# Designing a minibinder for PAP_fibrillin

The starting design is a helical minibinder of 83 residues: MRDEKFEELKRFFRKAFKEFDEDQRLLFIAFYLVVRDNPIFRELFEDIIIDYFRNLTPEQVMDLKKRFKGNGDFEEFLEELRR

Its target is PAP_fibrillin from Cyanophyceae, or possibly one domain of it: MSEALAQQKSALLHLLEATDRGRKVSPDQKAQILSQIAVLEALNPTPKPTSAPEGLEGNWLTLFTTSTALLRLAQLPFLTTGEIYQCIRAKAGRVFNVAEIQGSGWLGAWVPRGILAVSARFYPESERRVRVIFERLVFGSQALMSYEIESFLDLLEQAPERIPAIQIDIRRREPTGWLDITYLDEDLRLGRGSEGSVFVLKRVG

The binder's second helix lies across a hydrophobic surface, with Leu27, Phe31 and Val34 against target Phe139. Its first helix meets target loop residues Pro77 and Phe78, its third reaches target Trp110, and its fourth hydrogen-bonds to the backbone of target Asp169. Binder Glu22 and Asp23 form salt bridges with target Arg172.

All structures and binding outcomes here are computed predictions, not measurements. Each mutant is made from, and compared with, the best design so far, called the reference. Residues belong to the binder unless assigned to the target.

## Mutant 1

What does tyrosine in place of Phe13, in helix 1, do?

Computed binding goes up, and this mutant becomes the reference. Either ring rests on target Pro77 and Phe78, so the benefit may be indirect: Leu44 now reaches target Phe78, and Arg67 hydrogen-bonds to the backbone of target Arg171.

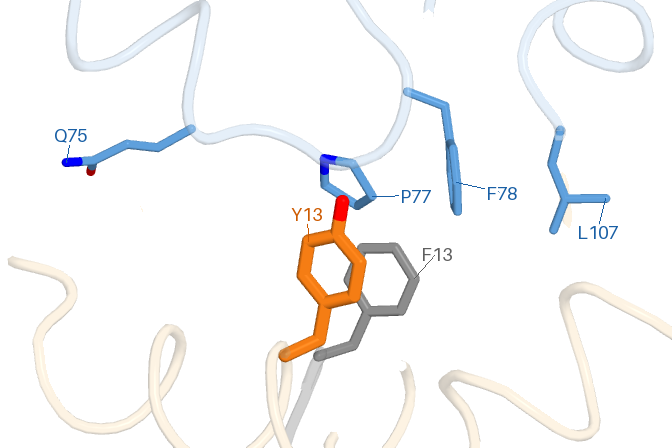
Tyrosine (orange) in place of Phe13 (gray), with target Pro77, Phe78 and Leu107 (blue). Each close-up shows one of several predicted models, with close polar atoms joined by dashes; the text goes by what most predictions agree on, which may be fewer bonds.

## Mutant 2

How does isoleucine in place of Phe31, in helix 2, fare?

It underperforms in silico and is dropped. Phenylalanine spans target Pro77, Leu79 and Phe139, whereas isoleucine reaches only the last. The smaller, branched side chain probably leaves this hydrophobic site underfilled.

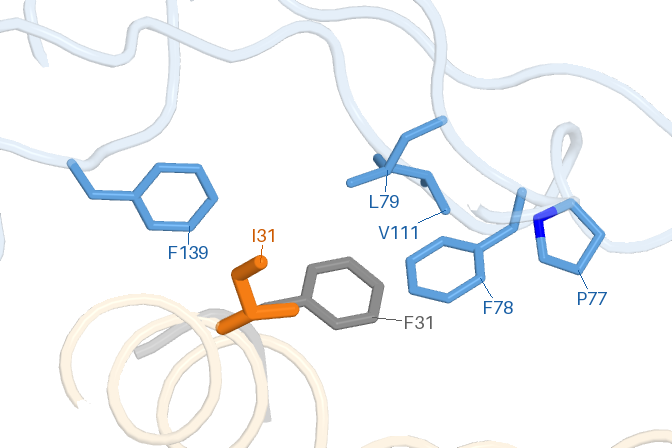
Isoleucine in place of Phe31, with target Pro77, Leu79 and Phe139.

## Mutant 3

What follows from isoleucine in place of Asn38, in a loop, and leucine in place of Phe41, in helix 3?

Computed binding goes up sharply, and both replacements are kept. Asn38 grazes target Trp110, and isoleucine also brushes target Pro112. Leu41 retains target Trp110 and Val111 but gives up target Phe78 and Leu107. Meanwhile, Tyr13 reaches target Leu107, and Phe12 and Phe20 meet target Pro77. The surrounding surfaces may fit together better, though neither replacement can be credited alone.

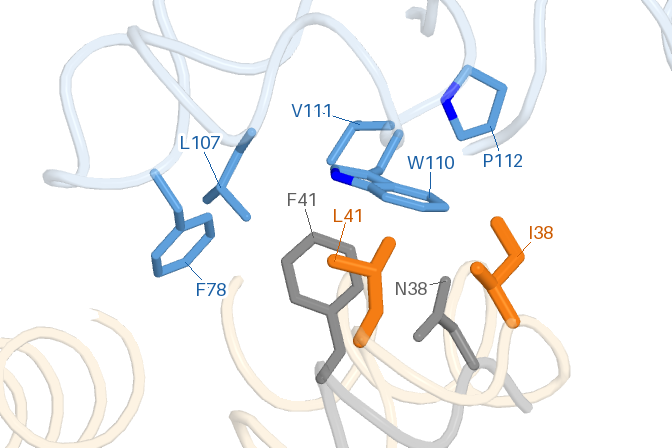
Leucine in place of Phe41 and isoleucine in place of Asn38, with target Trp110, Val111 and Pro112.

## Mutant 4

What happens with glutamate in place of Gln24, in helix 2?

Computed binding goes down steeply, so glutamine stays. It lies against target Arg72 and Leu76, while glutamate forms a salt bridge with the arginine and leaves the leucine. Phe20 also loses target Leu76 and Pro77. The charge pair apparently cannot repay the disturbed packing.

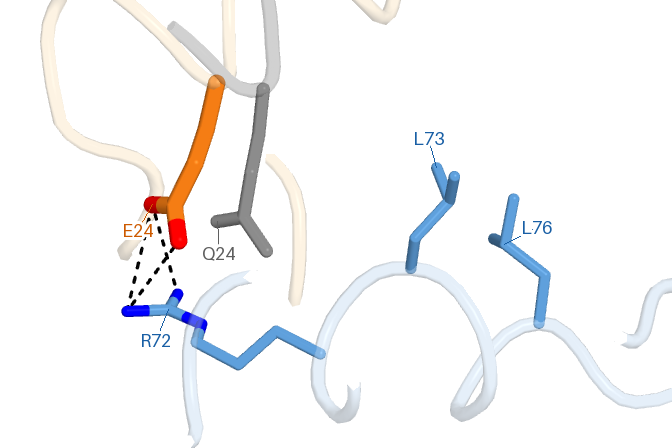
Glutamate in place of Gln24, with target Arg72 and Leu76.

## Mutant 5

How does phenylalanine in place of Leu26, in helix 2, perform?

It is expected to hurt badly and is discarded. Leucine rests on target Ile168, but the mutant cannot be placed reliably. The ring may be hard to accommodate among this reference's side chains, though no contacts confirm that.

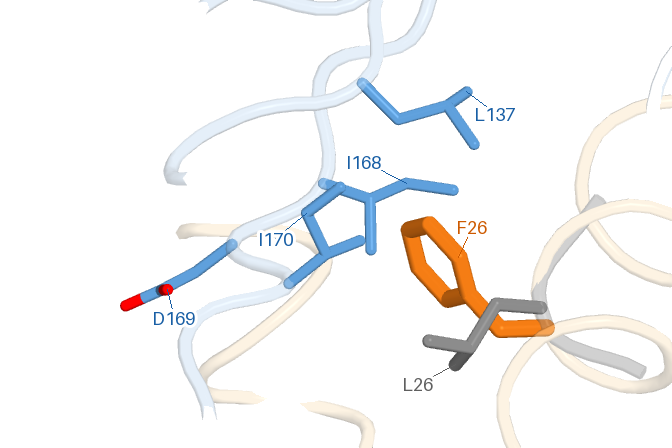
Phenylalanine in place of Leu26, overlaid on the reference's pose, with target Ile168 and Ile170.

## Mutant 6

What about isoleucine in place of Leu41, together with phenylalanine in place of Arg67 in helix 4?

The pair greatly underperforms in silico, and the reference stands. Leu41 had contacted target Trp110 and Val111, and Arg67 had hydrogen-bonded to the backbone of target Asp169 and Arg171. Without a trustworthy model of the mutant complex, altered branching cannot be separated from lost polar contacts.

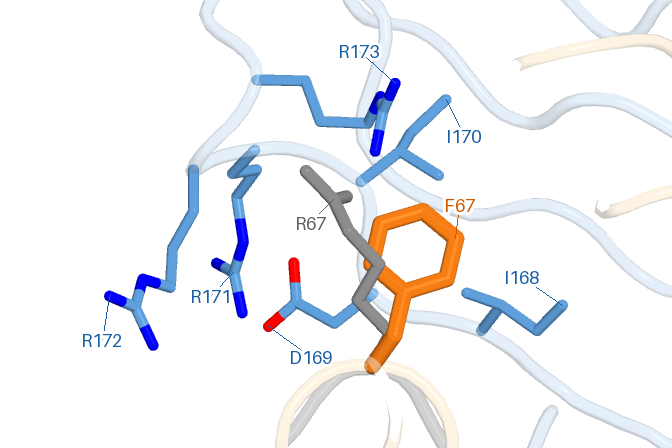
Phenylalanine in place of Arg67, with target Asp169 and Arg171.

## Mutant 7

What is the effect of tyrosine in place of Phe31?

Computed binding drops a long way, so phenylalanine remains. Tyrosine keeps target Leu79 and Phe139 and hydrogen-bonds to the backbone of target Pro77, but loses target Phe78 and Val111. Burying a hydroxyl in this oily site probably costs more than the bond returns.

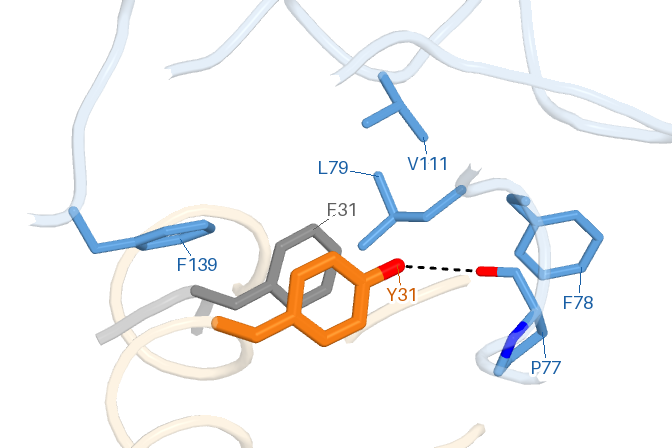
Tyrosine in place of Phe31, with target Pro77, Leu79 and Phe139.

## Mutant 8

How do phenylalanine in place of Ala16, in helix 1, and asparagine in place of Ile38 work together?

They are expected to hurt, and neither is kept. Phe16 leans on target Pro77, which alanine only skims. However, Asn38 loses the light touch on target Pro112, and Leu41 leaves target Val111. This hints that position 38 prefers a hydrophobic residue, although the added ring could also be responsible.

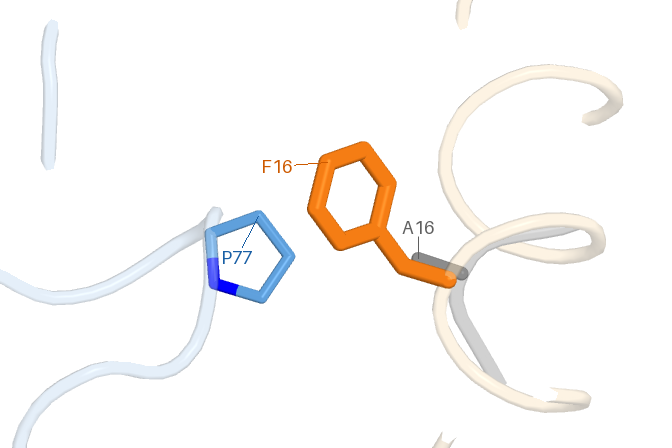
Phenylalanine in place of Ala16, with target Pro77.

## Mutant 9

What comes of serine in place of Ala30, in helix 2, and glutamate in place of Phe45, in helix 3?

Computed binding goes far down, and both are rejected. Ala30 had sat against target Phe139 and Ile166, and Phe45 against target Phe78. The mutant's placement is too uncertain to interpret, but either polar group could be costly on these nonpolar surfaces.

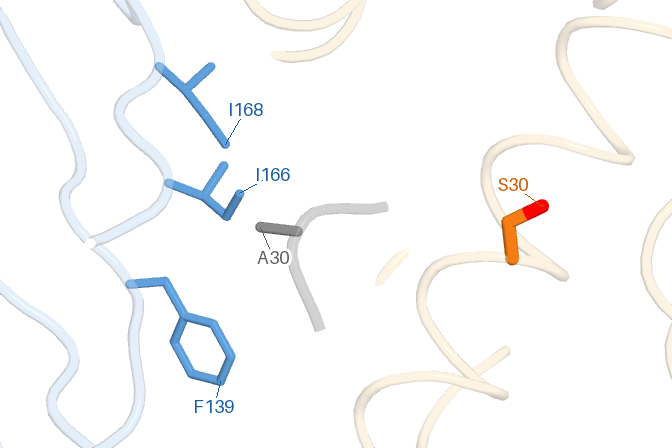
Serine in place of Ala30, overlaid on the reference's pose, with target Phe139 and Ile166.

## Mutant 10

What does lysine in place of Leu9, in helix 1, bring?

It outperforms the reference in silico and is carried forward. Like leucine, lysine lies against target Trp106, plausibly because its long hydrocarbon stem and positive tip suit an aromatic ring. Val35 also gains target Pro112, and Leu44 gains target Leu107, so the benefit may be spread out.

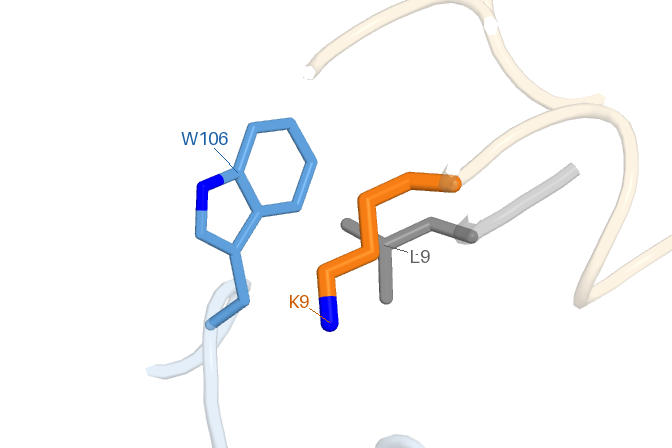
Lysine in place of Leu9, with target Trp106.

## Mutant 11

How does valine in place of Ile40, in helix 3, compare?

Computed binding is essentially unchanged, and isoleucine stays. Both branched side chains touch target Trp110, suggesting that the extra carbon matters little.

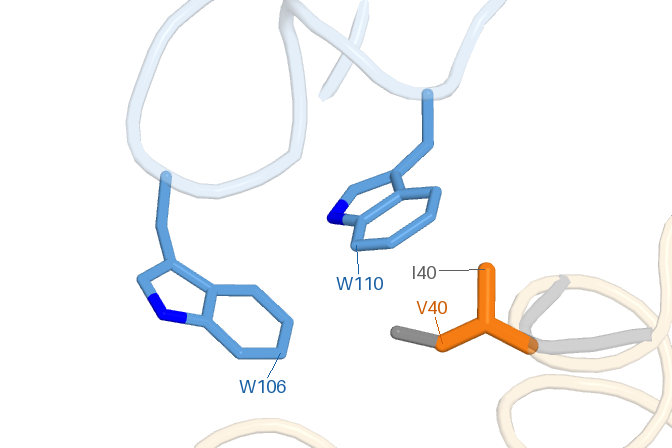
Valine in place of Ile40, with target Trp106 and Trp110.

## Mutant 12

What results from phenylalanine in place of Tyr13 and isoleucine in place of Ala30?

This mutant underperforms severely in silico and is set aside. Phe13 keeps tyrosine's partners, and Ile30 adds target Ile168 to alanine's, but Asp23 loses its salt bridge to target Arg172. Bulk at position 30 may shift helix 2, though reversing the earlier tyrosine replacement could contribute.

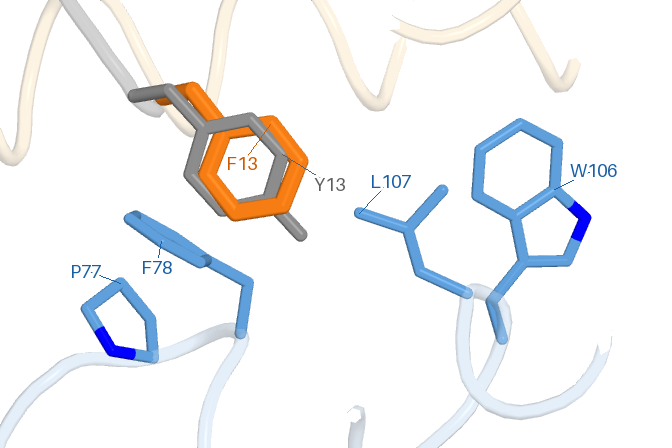
Phenylalanine in place of Tyr13, with target Pro77, Phe78 and Leu107.

## Mutant 13

What does methionine in place of Leu78, in the binder's helix 5, do?

Computed binding holds about level, and the reference is retained. Neither side chain makes lasting contact with the target, which probably explains the indifference.

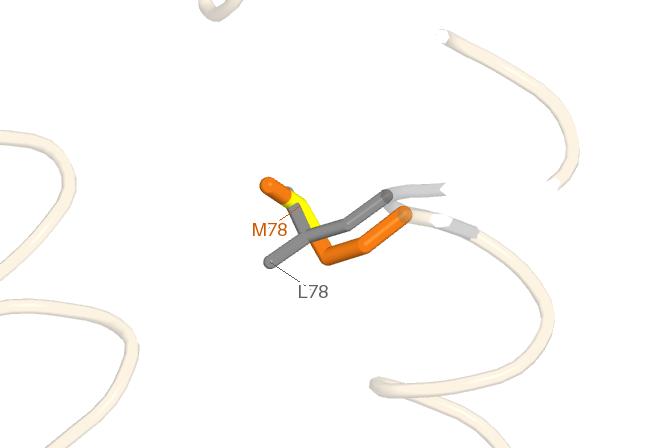
Methionine in place of binder Leu78, with no target residue near enough to draw.

## Mutant 14

How do valine in place of Leu27, in helix 2, and isoleucine in place of Leu44, in helix 3, fare?

They are expected to help, and both enter the reference. Leu27 touches target Ala74, Leu76, Leu116 and Phe139, whereas valine touches target Leu73 and Phe139. Ile44 preserves contact with target Trp106 and Leu107. Nearby, Asp23 gains target Leu73, and Gln24 hydrogen-bonds to the backbone of target Arg72. A shorter side chain may let helix 2 settle closer, but the replacements are not tested separately.

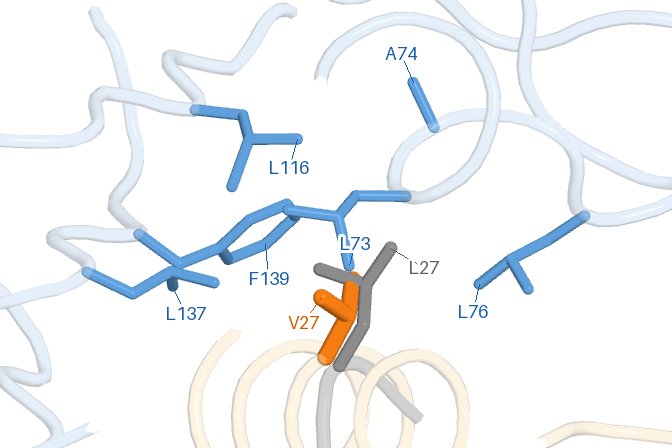
Valine in place of Leu27, with target Leu73, Leu76 and Phe139.

## Mutant 15

What happens when phenylalanine in place of Leu26 accompanies glutamate in place of Gln60, in helix 4?

The mutant roughly ties in silico and is not adopted. Phe26 keeps target Ile168 and adds target Ile170, while position 60 has no steady partner either way. The contrast with mutant 5 suggests that tolerance for this ring depends on the surrounding sequence, perhaps the smaller Val27 next door.

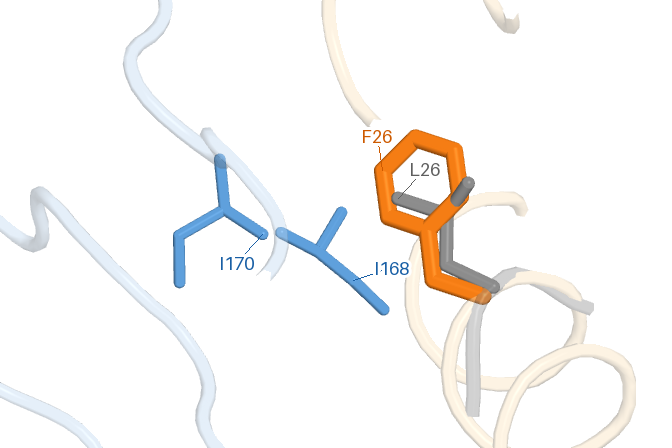
Phenylalanine in place of Leu26, with target Ile168 and Ile170.

## Mutant 16

What if phenylalanine in place of Leu26 comes with glutamate in place of Gln24?

Computed binding plunges, and the reference stands. Gln24 had engaged target Leu76 and the backbone of target Arg72, and Leu26 had touched target Ile168. No dependable arrangement emerges for the mutant. Mutants 4 and 15 make glutamate the likelier cause, without proving it.

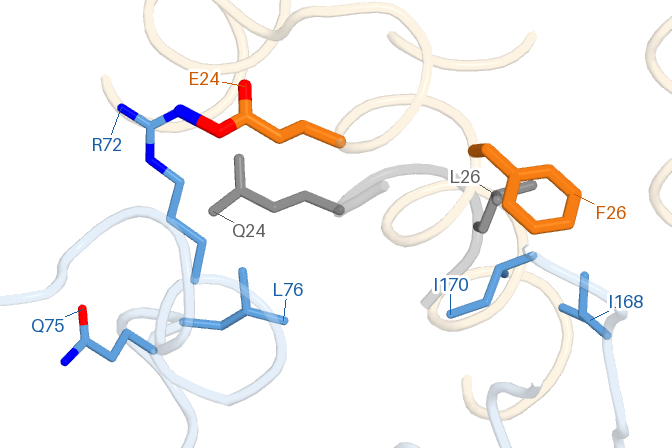
Glutamate in place of Gln24 and phenylalanine in place of Leu26, with target Arg72, Leu76 and Ile168.

## Mutant 17

What about isoleucine in place of Phe6, in helix 1, with valine in place of Ile40?

Computed binding hardly moves, and neither is carried forward. Ile6 only grazes target Trp106, where phenylalanine rested. Val40 keeps target Trp110 and, along with Lys5, reaches target Trp106, perhaps compensating.

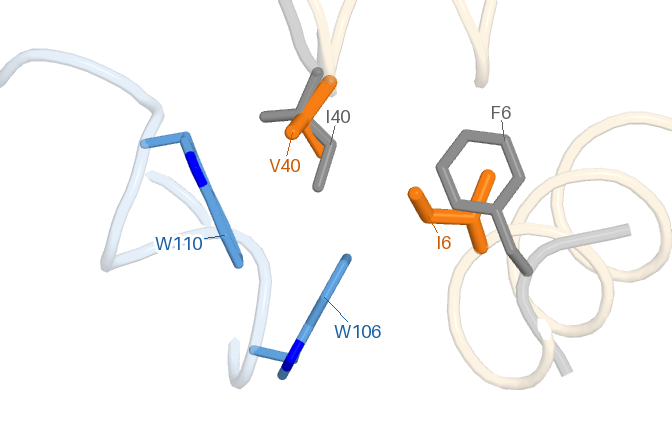
Valine in place of Ile40 and isoleucine in place of Phe6, with target Trp106 and Trp110.

## Mutant 18

How do glycine in place of Ile38 and isoleucine in place of Arg67 perform?

They underperform in silico and are dropped. Glycine, lacking a side chain, loses target Pro112. Ile67 touches target Ile168 and keeps the backbone pairing with target Asp169, but cannot supply arginine's side-chain hydrogen bond. Either loss could account for the decline.

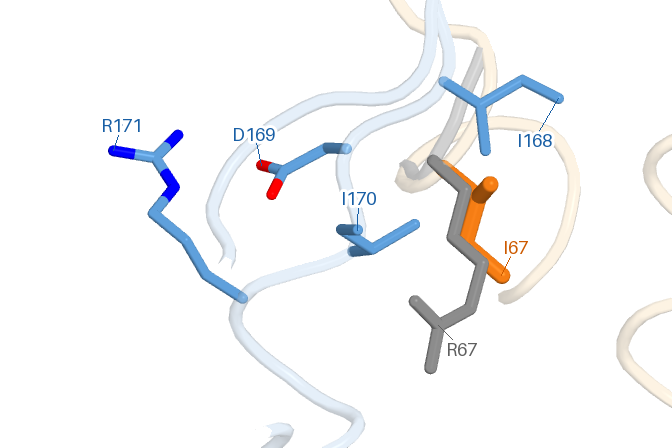
Isoleucine in place of Arg67, with target Ile168 and Asp169.

## What this target wants

The best design is mutant 14, which far outperforms the start in silico: MRDEKFEEKKRFYRKAFKEFDEDQRLVFIAFYLVVRDIPILREIFEDIIIDYFRNLTPEQVMDLKKRFKGNGDFEEFLEELRR

It carries the new residues Lys9, Tyr13, Val27, Ile38, Leu41 and Ile44, and its interface is predicted with confidence.

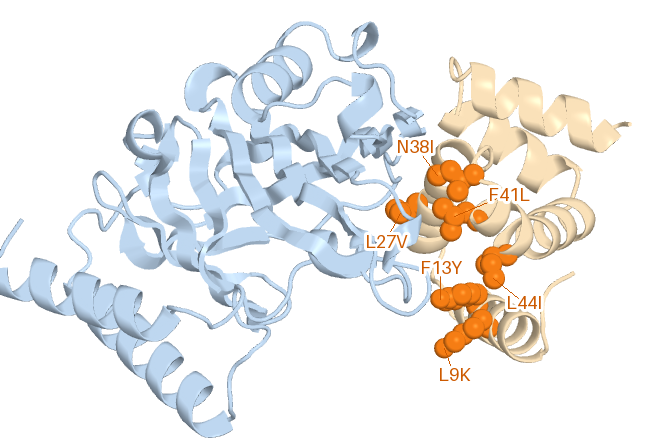
The final complex, with the target pale blue, the binder pale orange and side chains that differ from the start as orange spheres.

The predictions favor a hydrophobic face closely matched to the target's shape. On helix 2, that means Phe31 among target Phe78, Leu79, Val111 and Phe139, with compact Val27 and Ala30 alongside. Aliphatic residues at positions 38, 40, 41 and 44 cover the target's stretch from Trp106 to Pro112, while Tyr13 and Phe45 meet target Phe78, and Lys9 suits target Trp106. At the edges, the predictions favor neutral Gln24 beside target Arg72, Asp23 paired with target Arg172, and Arg67 bonded to the backbone of target Asp169.

They argue against isoleucine or tyrosine at position 31 and glutamate at 24, and they tolerate phenylalanine at 26 only in some settings. Paired replacements also cast doubt on bulk or polarity at 30, charge at 45, asparagine or glycine at 38, and hydrophobic residues at 67. In these models, a new hydrogen bond or salt bridge is a poor trade when hydrophobic packing is disturbed to make it.